Scientist: The target is a DUF1697 domain-containing protein from Hyphomicrobiales: MAAYVALIRAIGPVTHAKMKMAALRDACAAAGLDDVSTIGNTGNIILRSGLTLAAVRKLVQGAVDGFGLGPANEVFVVKPKDMAVVVTANPFPEVAAQRPHELGVCSFHKAPDWTPLEGWDGPELLAMVGAQLIVAYPKGISTTKLNIEKRLGARMTQRNWTVFAGLAGKGAALAKA

The starting design is a 78-residue minibinder: DEIKKEFLEFIYYYFYDDKDFIKLLKKLGGAYDYFYDYYMDFTQAVKNGNDISEEEIKEEFKGTKELFKKLKKKLEKQ

A model of the two together, with the target as the first chain:
């Protein structure tokens, strides 16, 4: 039995109304996933399973798909151990301490080729840790010229540092239980 | 793209320019953090554009405006 954190991409108010977190938790449990809990309203799931990460992702995606959502609501699965590596690395510690909501962590299905991000000359600061990209947005994400998915050719979902670190801790706690 | 621009400008206003809304939102504690998740994750998906239709963006924009309006009204009663 291993612990996993599932992150659902692009949950807005209308999408949340179509897929309540309690109903999603129940759908995941019905699919055979264990100790399922949801954290917040933006599609964060902590669970246990004896299955592989890929199999867990397919089961969670199947549960999400049962709510009639679109392709934007793609499921990403990360191991608490890999999240803890990001949090421990803490590549932008001043931003993490003082402005954690300006610090995003992007999770991918697998580490993409980072080459297209080399030489990025915008105001954003970038760091890579395993399969995660950490971005500091000094002017906010709504004004950024950085289109991460387009530039990398890879799909991702992003959480702010506070939420990501909290999920890492809760996932590690579940792994020990 | 005009609706994407309007949405992004609306979100920027509430997270950076509306000091009263930010102060009220901070009273929510943990909910404040999850509004920043919405800001980061959904806004980036809108910017990417390929898998969210213009109709879906319009619906989520309307829903977001209604949510912020209800939230601001609720927080002002506290």
């Amino acid at each position: 039995m291993a612990a996993y954190v599932a992150l659902i991409r692009a949950i807005g108010p209308v999408t949340h109304a179509k897929m309540k977190m309690a109903a999603l938790r129940d759908a995941c449990a019905a699919a055979g996933l264990d100790d399922v809990s949801t954290i917040g309203n933006t599609g964060n799931i902590i669970l246990r399973s004896g299955l592989t990460l890929a199999a867990v992702r397919k089961l969670v995606q199947g549960a999400v798909d049962g709510f009639g959502l679109g392709p934007a609501n793609e499921v990403f699965v990360v191991k608490p151990k890999d999240m803890a590596v990001v949090v421990t690395a803490n590549p932008f510690p001043e931003v993490a301490a003082q402005r954690p909501h300006e610090l995003g962590v992007c999770s991918f299905h697998k580490a993409p080729d980072w080459t297209p991000l080399e030489g990025w000359d915008g105001p954003e600061l970038l760091a890579m840790v395993g399969a995660q990209l950490i971005v500091a947005y000094p002017k906010g994400i709504s004004t950024t010229k950085l289109n991460i998915e387009k530039r990398l050719g890879a799909r991702m979902t992003q959480r702010n540092w506070t939420v990501f670190a909290g999920l890492a801790g809760k996932g590690a706690a579940l792994a020990k239980a | 793209d005009e609706i994407k621009k309007e949405f992004l400008e609306f979100i920027y206003y509430y997270f950076y320019d509306d000091k009263d809304f930010i102060k009220l939102l901070k009273k929510l504690g943990g909910a404040y953090d999850y509004f920043y998740d919405y800001y980061m994750d959904f806004t980036q998906a809108v910017k990417n554009g390929n898998d969210i239709s213009e109709e879906e963006i319009k619906e989520e924009f309307k829903g977001t405006k209604e949510l912020f309006k209800k939230l601001k009204k609720k927080l002002e009663k506290q």

Where does it sit?

Colleague: Its third helix lies across target residues A10 to P13, I141 to T144 and Q158 to N160. The following loop meets the target's R9, A72 and R155, and the fourth helix reaches target V14 and T15. All structures and outcomes here are model predictions, untested by experiment.

Scientist: If the binder carried N48L and E60Q, would its predicted binding get stronger?

Colleague: No, it would weaken greatly. In the parent sequence, our best design so far, N48 hydrogen-bonds to target N147 and E149, and E60 to target V14 and T15. Leucine's side chain cannot form such bonds, but the variant has no reliable pose, so the cause is uncertain.

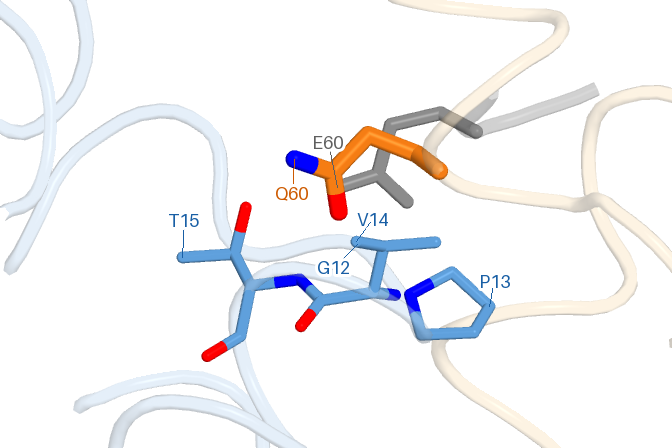
E60Q, overlaid on the earlier design's pose near target G12 to T15, with the old side chain gray, the new one orange and target residues blue. These views use one predicted model apiece and draw its polar contacts as dashes; the text counts only contacts that most of the models share.

Scientist: Do Y12H, Y34D and Y38F leave the target more firmly bound in the model?

Colleague: Yes, more firmly, and they become part of the parent sequence. In the first helix, H12 adds a hydrogen bond to target S142. D34 trades some of tyrosine's packing for hydrogen bonds to target N41, while F38 still rests on target G12 and P13. The new bonds may help, though no substitution is isolated.

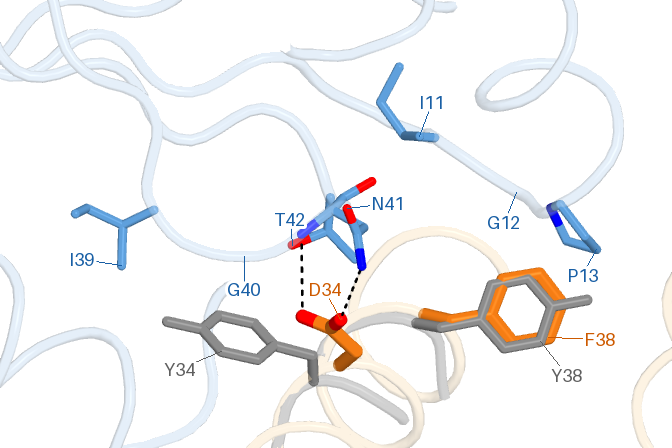
Y34D and Y38F beside target G12, P13, G40 and N41.

Scientist: True or false: D34M, Y36L, D51E and E60D strengthen predicted binding.

Colleague: False; it gets weaker. M34 gives up the bonds to target N41, and the shorter D60 loses those to target V14 and T15. L36 still touches target H101. E51 keeps the salt bridges to target R9 and R155 but brings its negative charge near target E149, a possible repulsion.

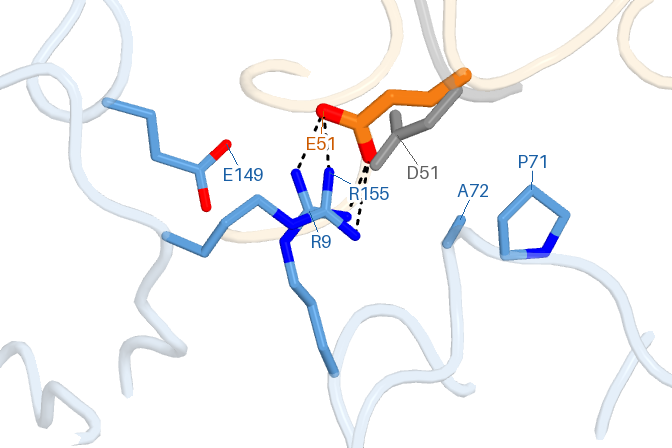
D51E among target R9, E149 and R155.

Scientist: Is the Q44S variant expected to be a poorer binder than the parent sequence?

Colleague: No, a better one, so S44 stays. Glutamine lies against target M156, whereas serine only grazes it. Nearby, binder K47 and N48 form new bonds involving backbone at target N147 and I148, although N48 loses two others. Perhaps the smaller side chain lets this end of the helix settle.

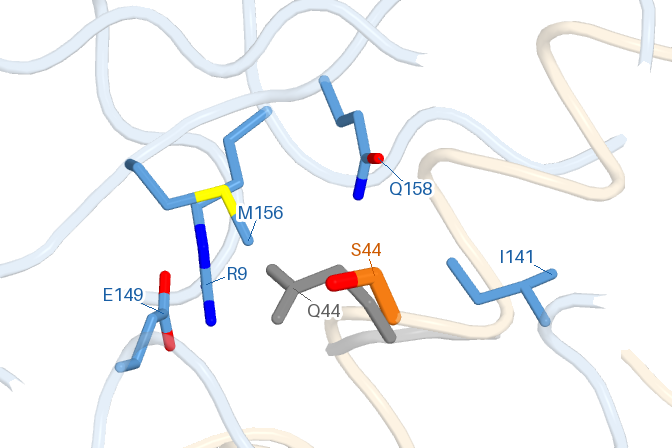
Q44S near target I141, M156 and Q158.

Scientist: Is the variant with Y36L, M40I and D51E predicted to be the better binder?

Colleague: No, predicted worse. L36 keeps target H101, and E51 again approaches target E149. I40 gains target I141 but loses E102 and G104; a branched side chain may fit this recess less well than flexible methionine. Binder Y39 also loses its bond to the target's S142 backbone.

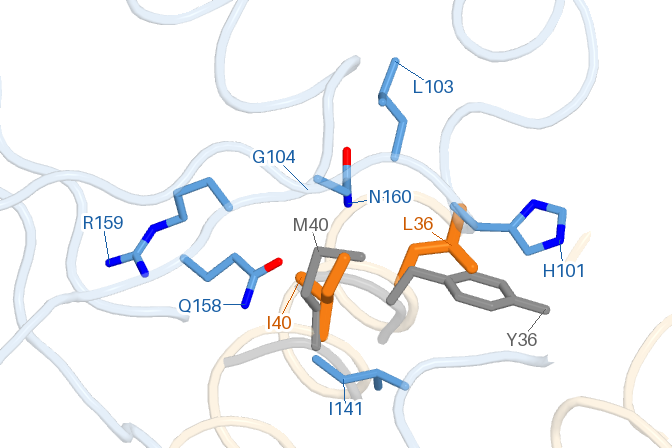
M40I and Y36L near target H101, G104, I141 and Q158 to N160.

Scientist: With D41Q and K47I, would modelled binding get stronger?

Colleague: Yes, it would, and both carry forward. Q41 gives up a salt bridge to target R159 but bonds to the target backbone at I11 as well as A10; its amide can donate hydrogen bonds, which charged aspartate cannot. I47 exchanges lysine's bonds to target S142 and T144 for hydrophobic contact with target I141. Either could supply the gain.

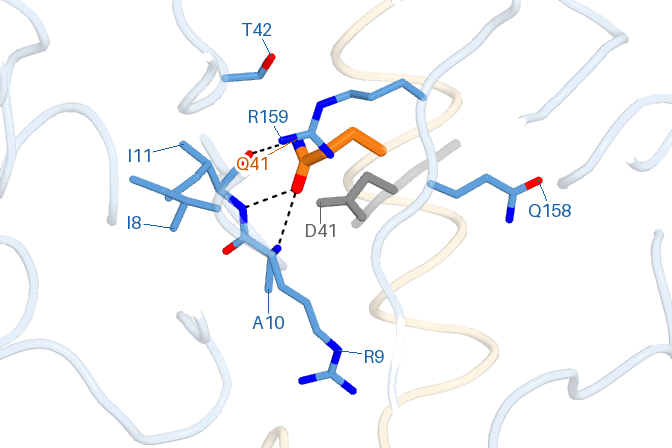
D41Q beside target A10, I11, T42 and R159.

Scientist: I'm curious whether D37G, Y39V, Q41N and D51E give a firmer predicted hold.

Colleague: No, a looser one. N41 bonds extensively to target backbone, and E51 keeps both salt bridges. However, G37 loses the hydrogen bonds to target T42 and N44, and V39 no longer reaches target I141 and S142. Removing those two anchors plausibly outweighs the new bonds.

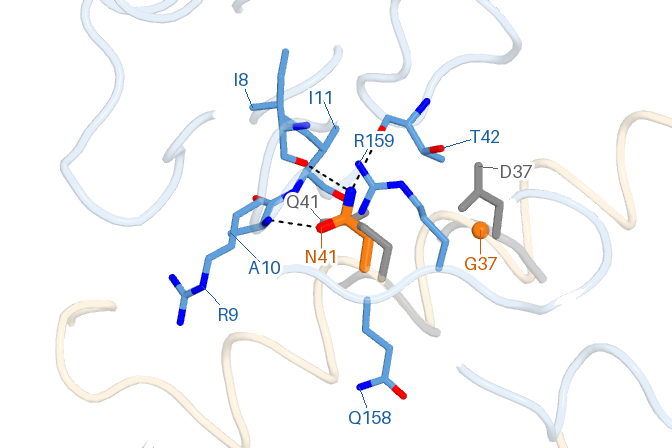
Q41N and D37G near target I8 to I11 and T42.

Scientist: True or false: D33E, A45L and N48Q improve binding in the model.

Colleague: False; it gets much weaker. E33 makes no lasting contact, L45 touches target A10 as alanine does, and Q48 adds a bond to the target's L146 backbone. Binder D37 and Y39 each lose a hydrogen bond, so the extra bulk may shift the helix, but the contacts hardly explain so large a drop.

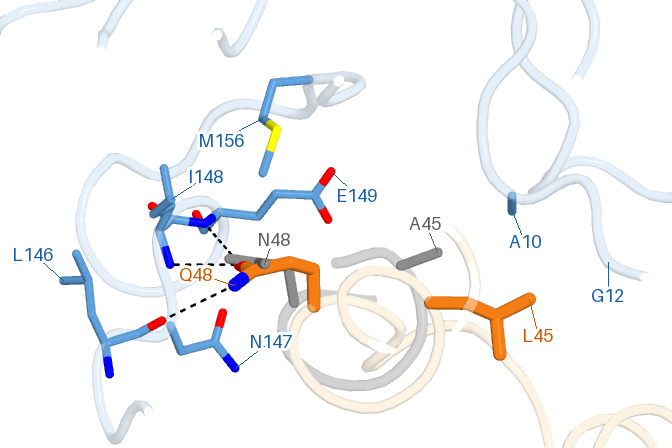
N48Q and A45L near target A10 and L146 to E149.

Scientist: Do Y39R, S44T, E59D and T64I make a poorer binder, by prediction?

Colleague: Yes, far poorer. R39 gains a salt bridge to target E102 but abandons tyrosine's hydrogen bonds to target I141 and S142, a likely cost. T44 keeps serine's bond to target Q158 and adds contact with M156. In the fourth helix, D59 stays peripheral and I64 meets target P13.

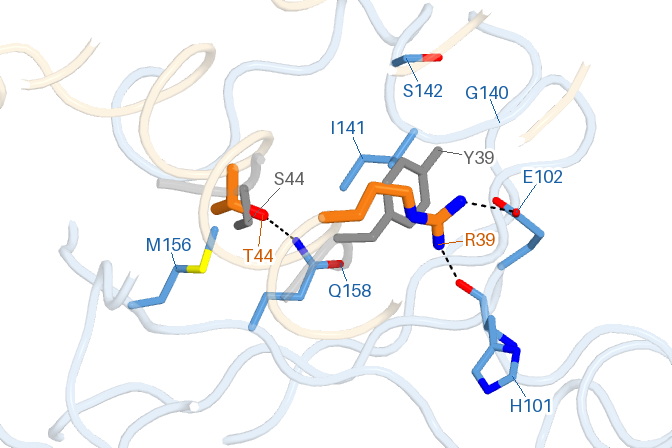
Y39R and S44T near target E102, I141, S142 and Q158.

Scientist: Is D33E alone predicted to bind better?

Colleague: No, predicted comparable, so the parent sequence stands. Aspartate just brushes target H101, while the longer glutamate bonds to it and touches target T162 and V163. Extra contacts at this edge seem to count for little. D33E is therefore an unlikely cause of the earlier drop with A45L and N48Q.

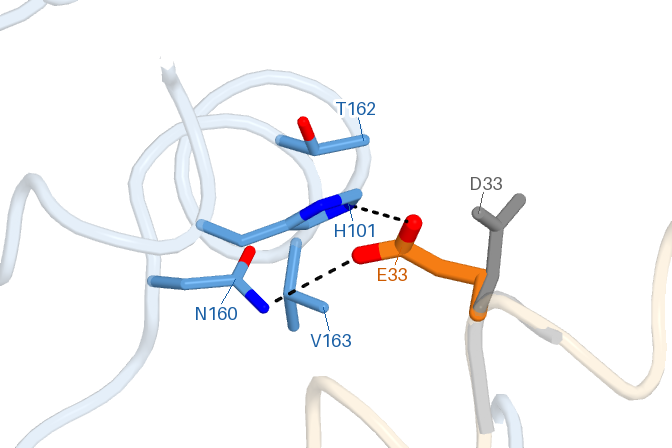
D33E beside target H101, T162 and V163.

Scientist: If the binder carried Y39H, I47Q, N48P and G63N, would computed binding strengthen?

Colleague: No, it would weaken sharply. H39 loses tyrosine's hydrogen bonds, Q47 leaves target I141 and T144, and P48 drops asparagine's bonds to target I148 and E149. Proline may also distort the helix end. N63 adds contact with target V14, apparently too little to compensate.

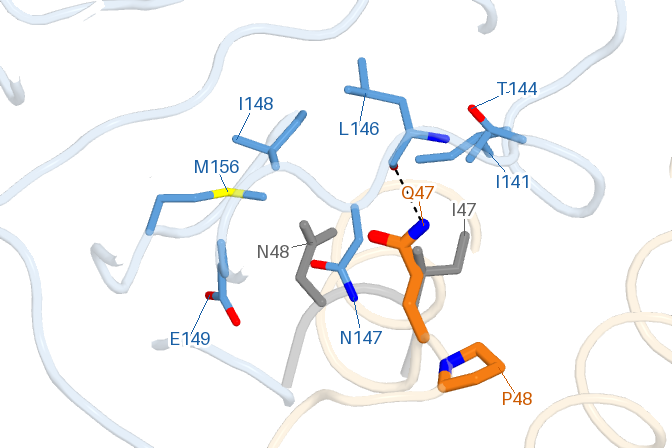
I47Q and N48P near target I141, T144 and N147 to E149.

Scientist: Is the target held more firmly in the model with H12N, Q41D, N48F and D51E?

Colleague: No, much less firmly. N12 keeps target S142 but loses T143. D41 recovers the salt bridge to target R159 while losing the bond to I11. F48 replaces hydrogen bonds with bulky packing against target L146 to I148, and E51 loses its salt bridge to target R9. Any of these could contribute.

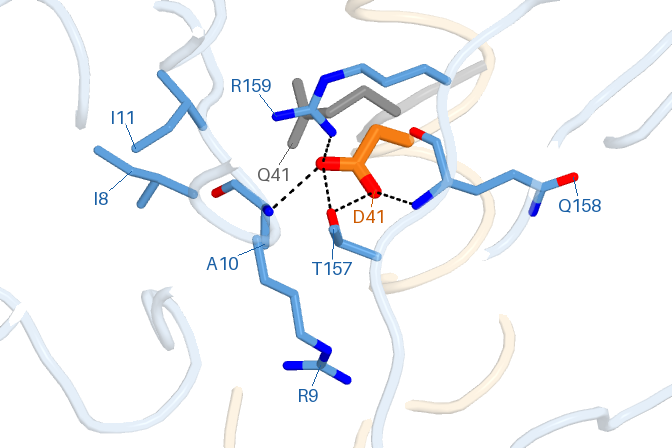
Q41D beside target A10, I11, Q158 and R159.

Scientist: True or false: Y32Q, F42T, S44R and E60F strengthen modelled binding.

Colleague: False; it weakens greatly. Q32 still touches target H101, but T42 loses phenylalanine's packing along target A10 to G12, and F60 cannot bond to target V14 and T15. R44 reaches target Y137 and L146, yet puts a long side chain where shrinking glutamine to serine helps.

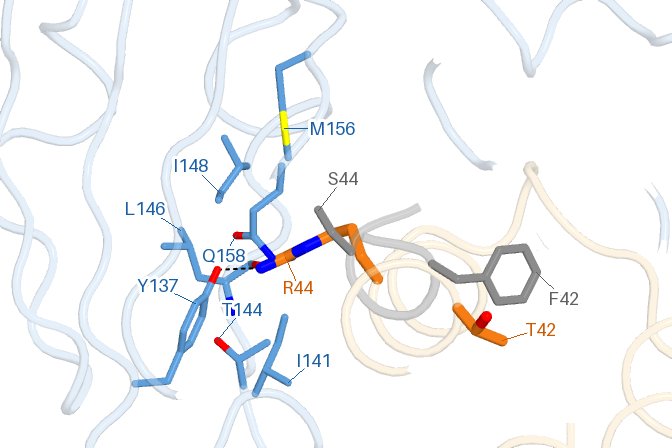
S44R and F42T with target Y137, L146, M156 and Q158.

Scientist: Is the A31E and D33I variant expected to be a poorer binder?

Colleague: Yes, poorer. Position 31 stays clear of the target, and I33 loses only a faint contact with target H101. The contacts offer no clear explanation.

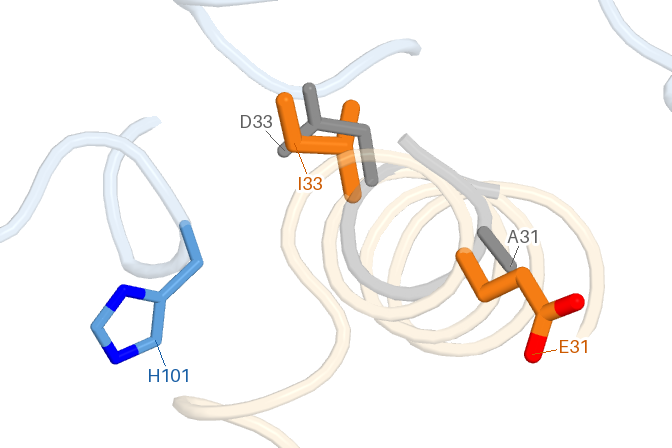
D33I and A31E, with target H101.

Scientist: Is the variant with D17G, Y32G, N48S and D51V predicted to bind better?

Colleague: Yes, predicted better, and it becomes the parent sequence. Neither glycine contacts the target, so Y32's contact with target H101 goes. The smaller S48 still touches target E149. V51 gives up both salt bridges but sits against target P71 and A72, pairing backbone to backbone with A72. Binder N50 now engages target R9, E149 and R155. A better-seated loop may explain the gain, though the substitutions cannot be separated.

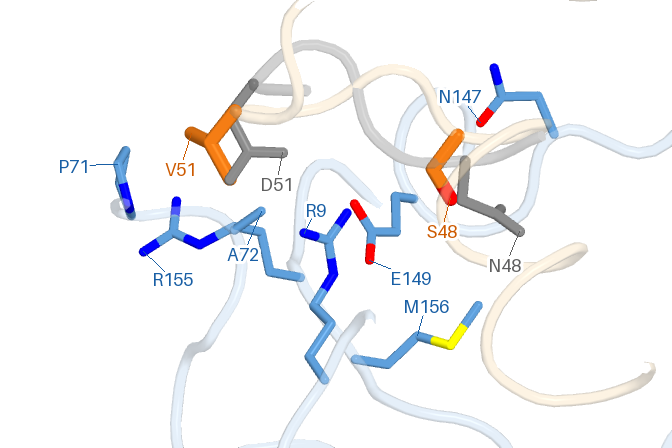
N48S and D51V near target R9, P71, A72, E149 and R155.

Scientist: Would D34N, E56L, E60Q and L67F strengthen predicted binding?

Colleague: No, it would weaken. Positions 34, 56 and 67 make only glancing contact before and after. Q60 keeps most of glutamate's contacts but loses the bond to the target's T15 backbone, perhaps because an amide accepts hydrogen bonds less strongly than a carboxylate. Binder D37 also loses its bond to target N44.

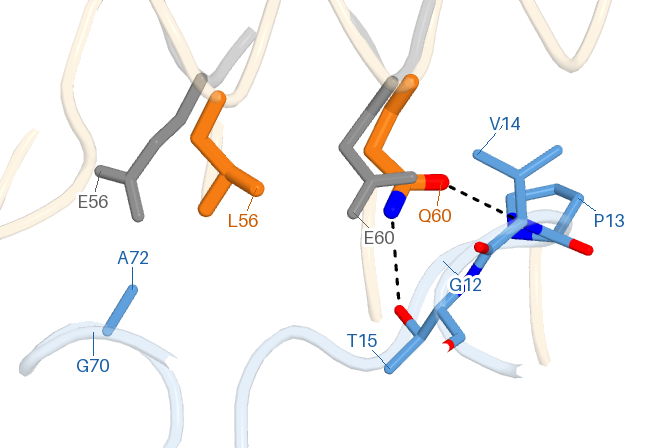
E60Q and E56L near target V14, T15, G70 and A72.

Scientist: Which design is best overall?

Colleague: The one carrying Y12H, D17G, Y32G, Y34D, Y38F, D41Q, Q44S, K47I, N48S and D51V. It is predicted to bind far better than the start, with a confidently modelled interface: DEIKKEFLEFIHYYFYGDKDFIKLLKKLGGAGDDFYDFYMQFTSAVISGNVISEEEIKEEFKGTKELFKKLKKKLEKQ

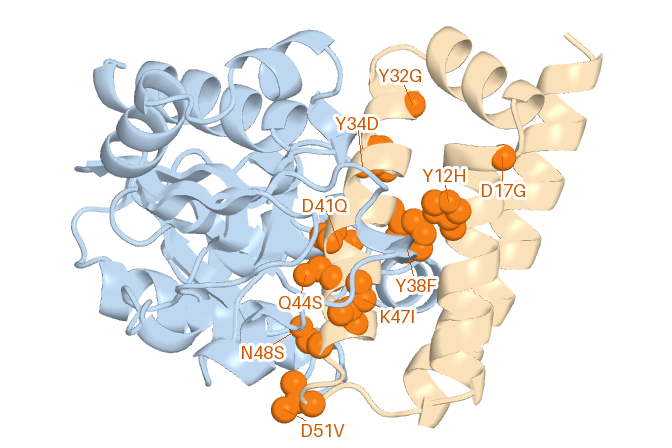
The final complex, with the target pale blue, the binder pale orange and side chains that differ from the start as orange spheres.

Scientist: What does this target want from a binder?

Colleague: The predictions favor a third helix mixing packing with well-placed hydrogen bonds. Binder D37 bonds to target T42 and N44, Y39 to target I141 and S142, and Q41 to the target's A10 and I11 backbone. Aromatic F38 and F42 cover the stretch around target G12, flexible M40 fills the recess by target Y137, and hydrophobic I47 meets target I141. Small serines suit positions 44 and 48. On the flanks, H12 bonds to target S142, V51 fits against target P71 and A72, and E60 caps the target backbone at V14 and T15.

The predictions disfavor replacing Y39 or E60, putting bulk at 44 or 48, proline at 48, and glutamate at 51. Only Q44S and D33E appear alone, so most of these preferences are inferred from combined substitutions.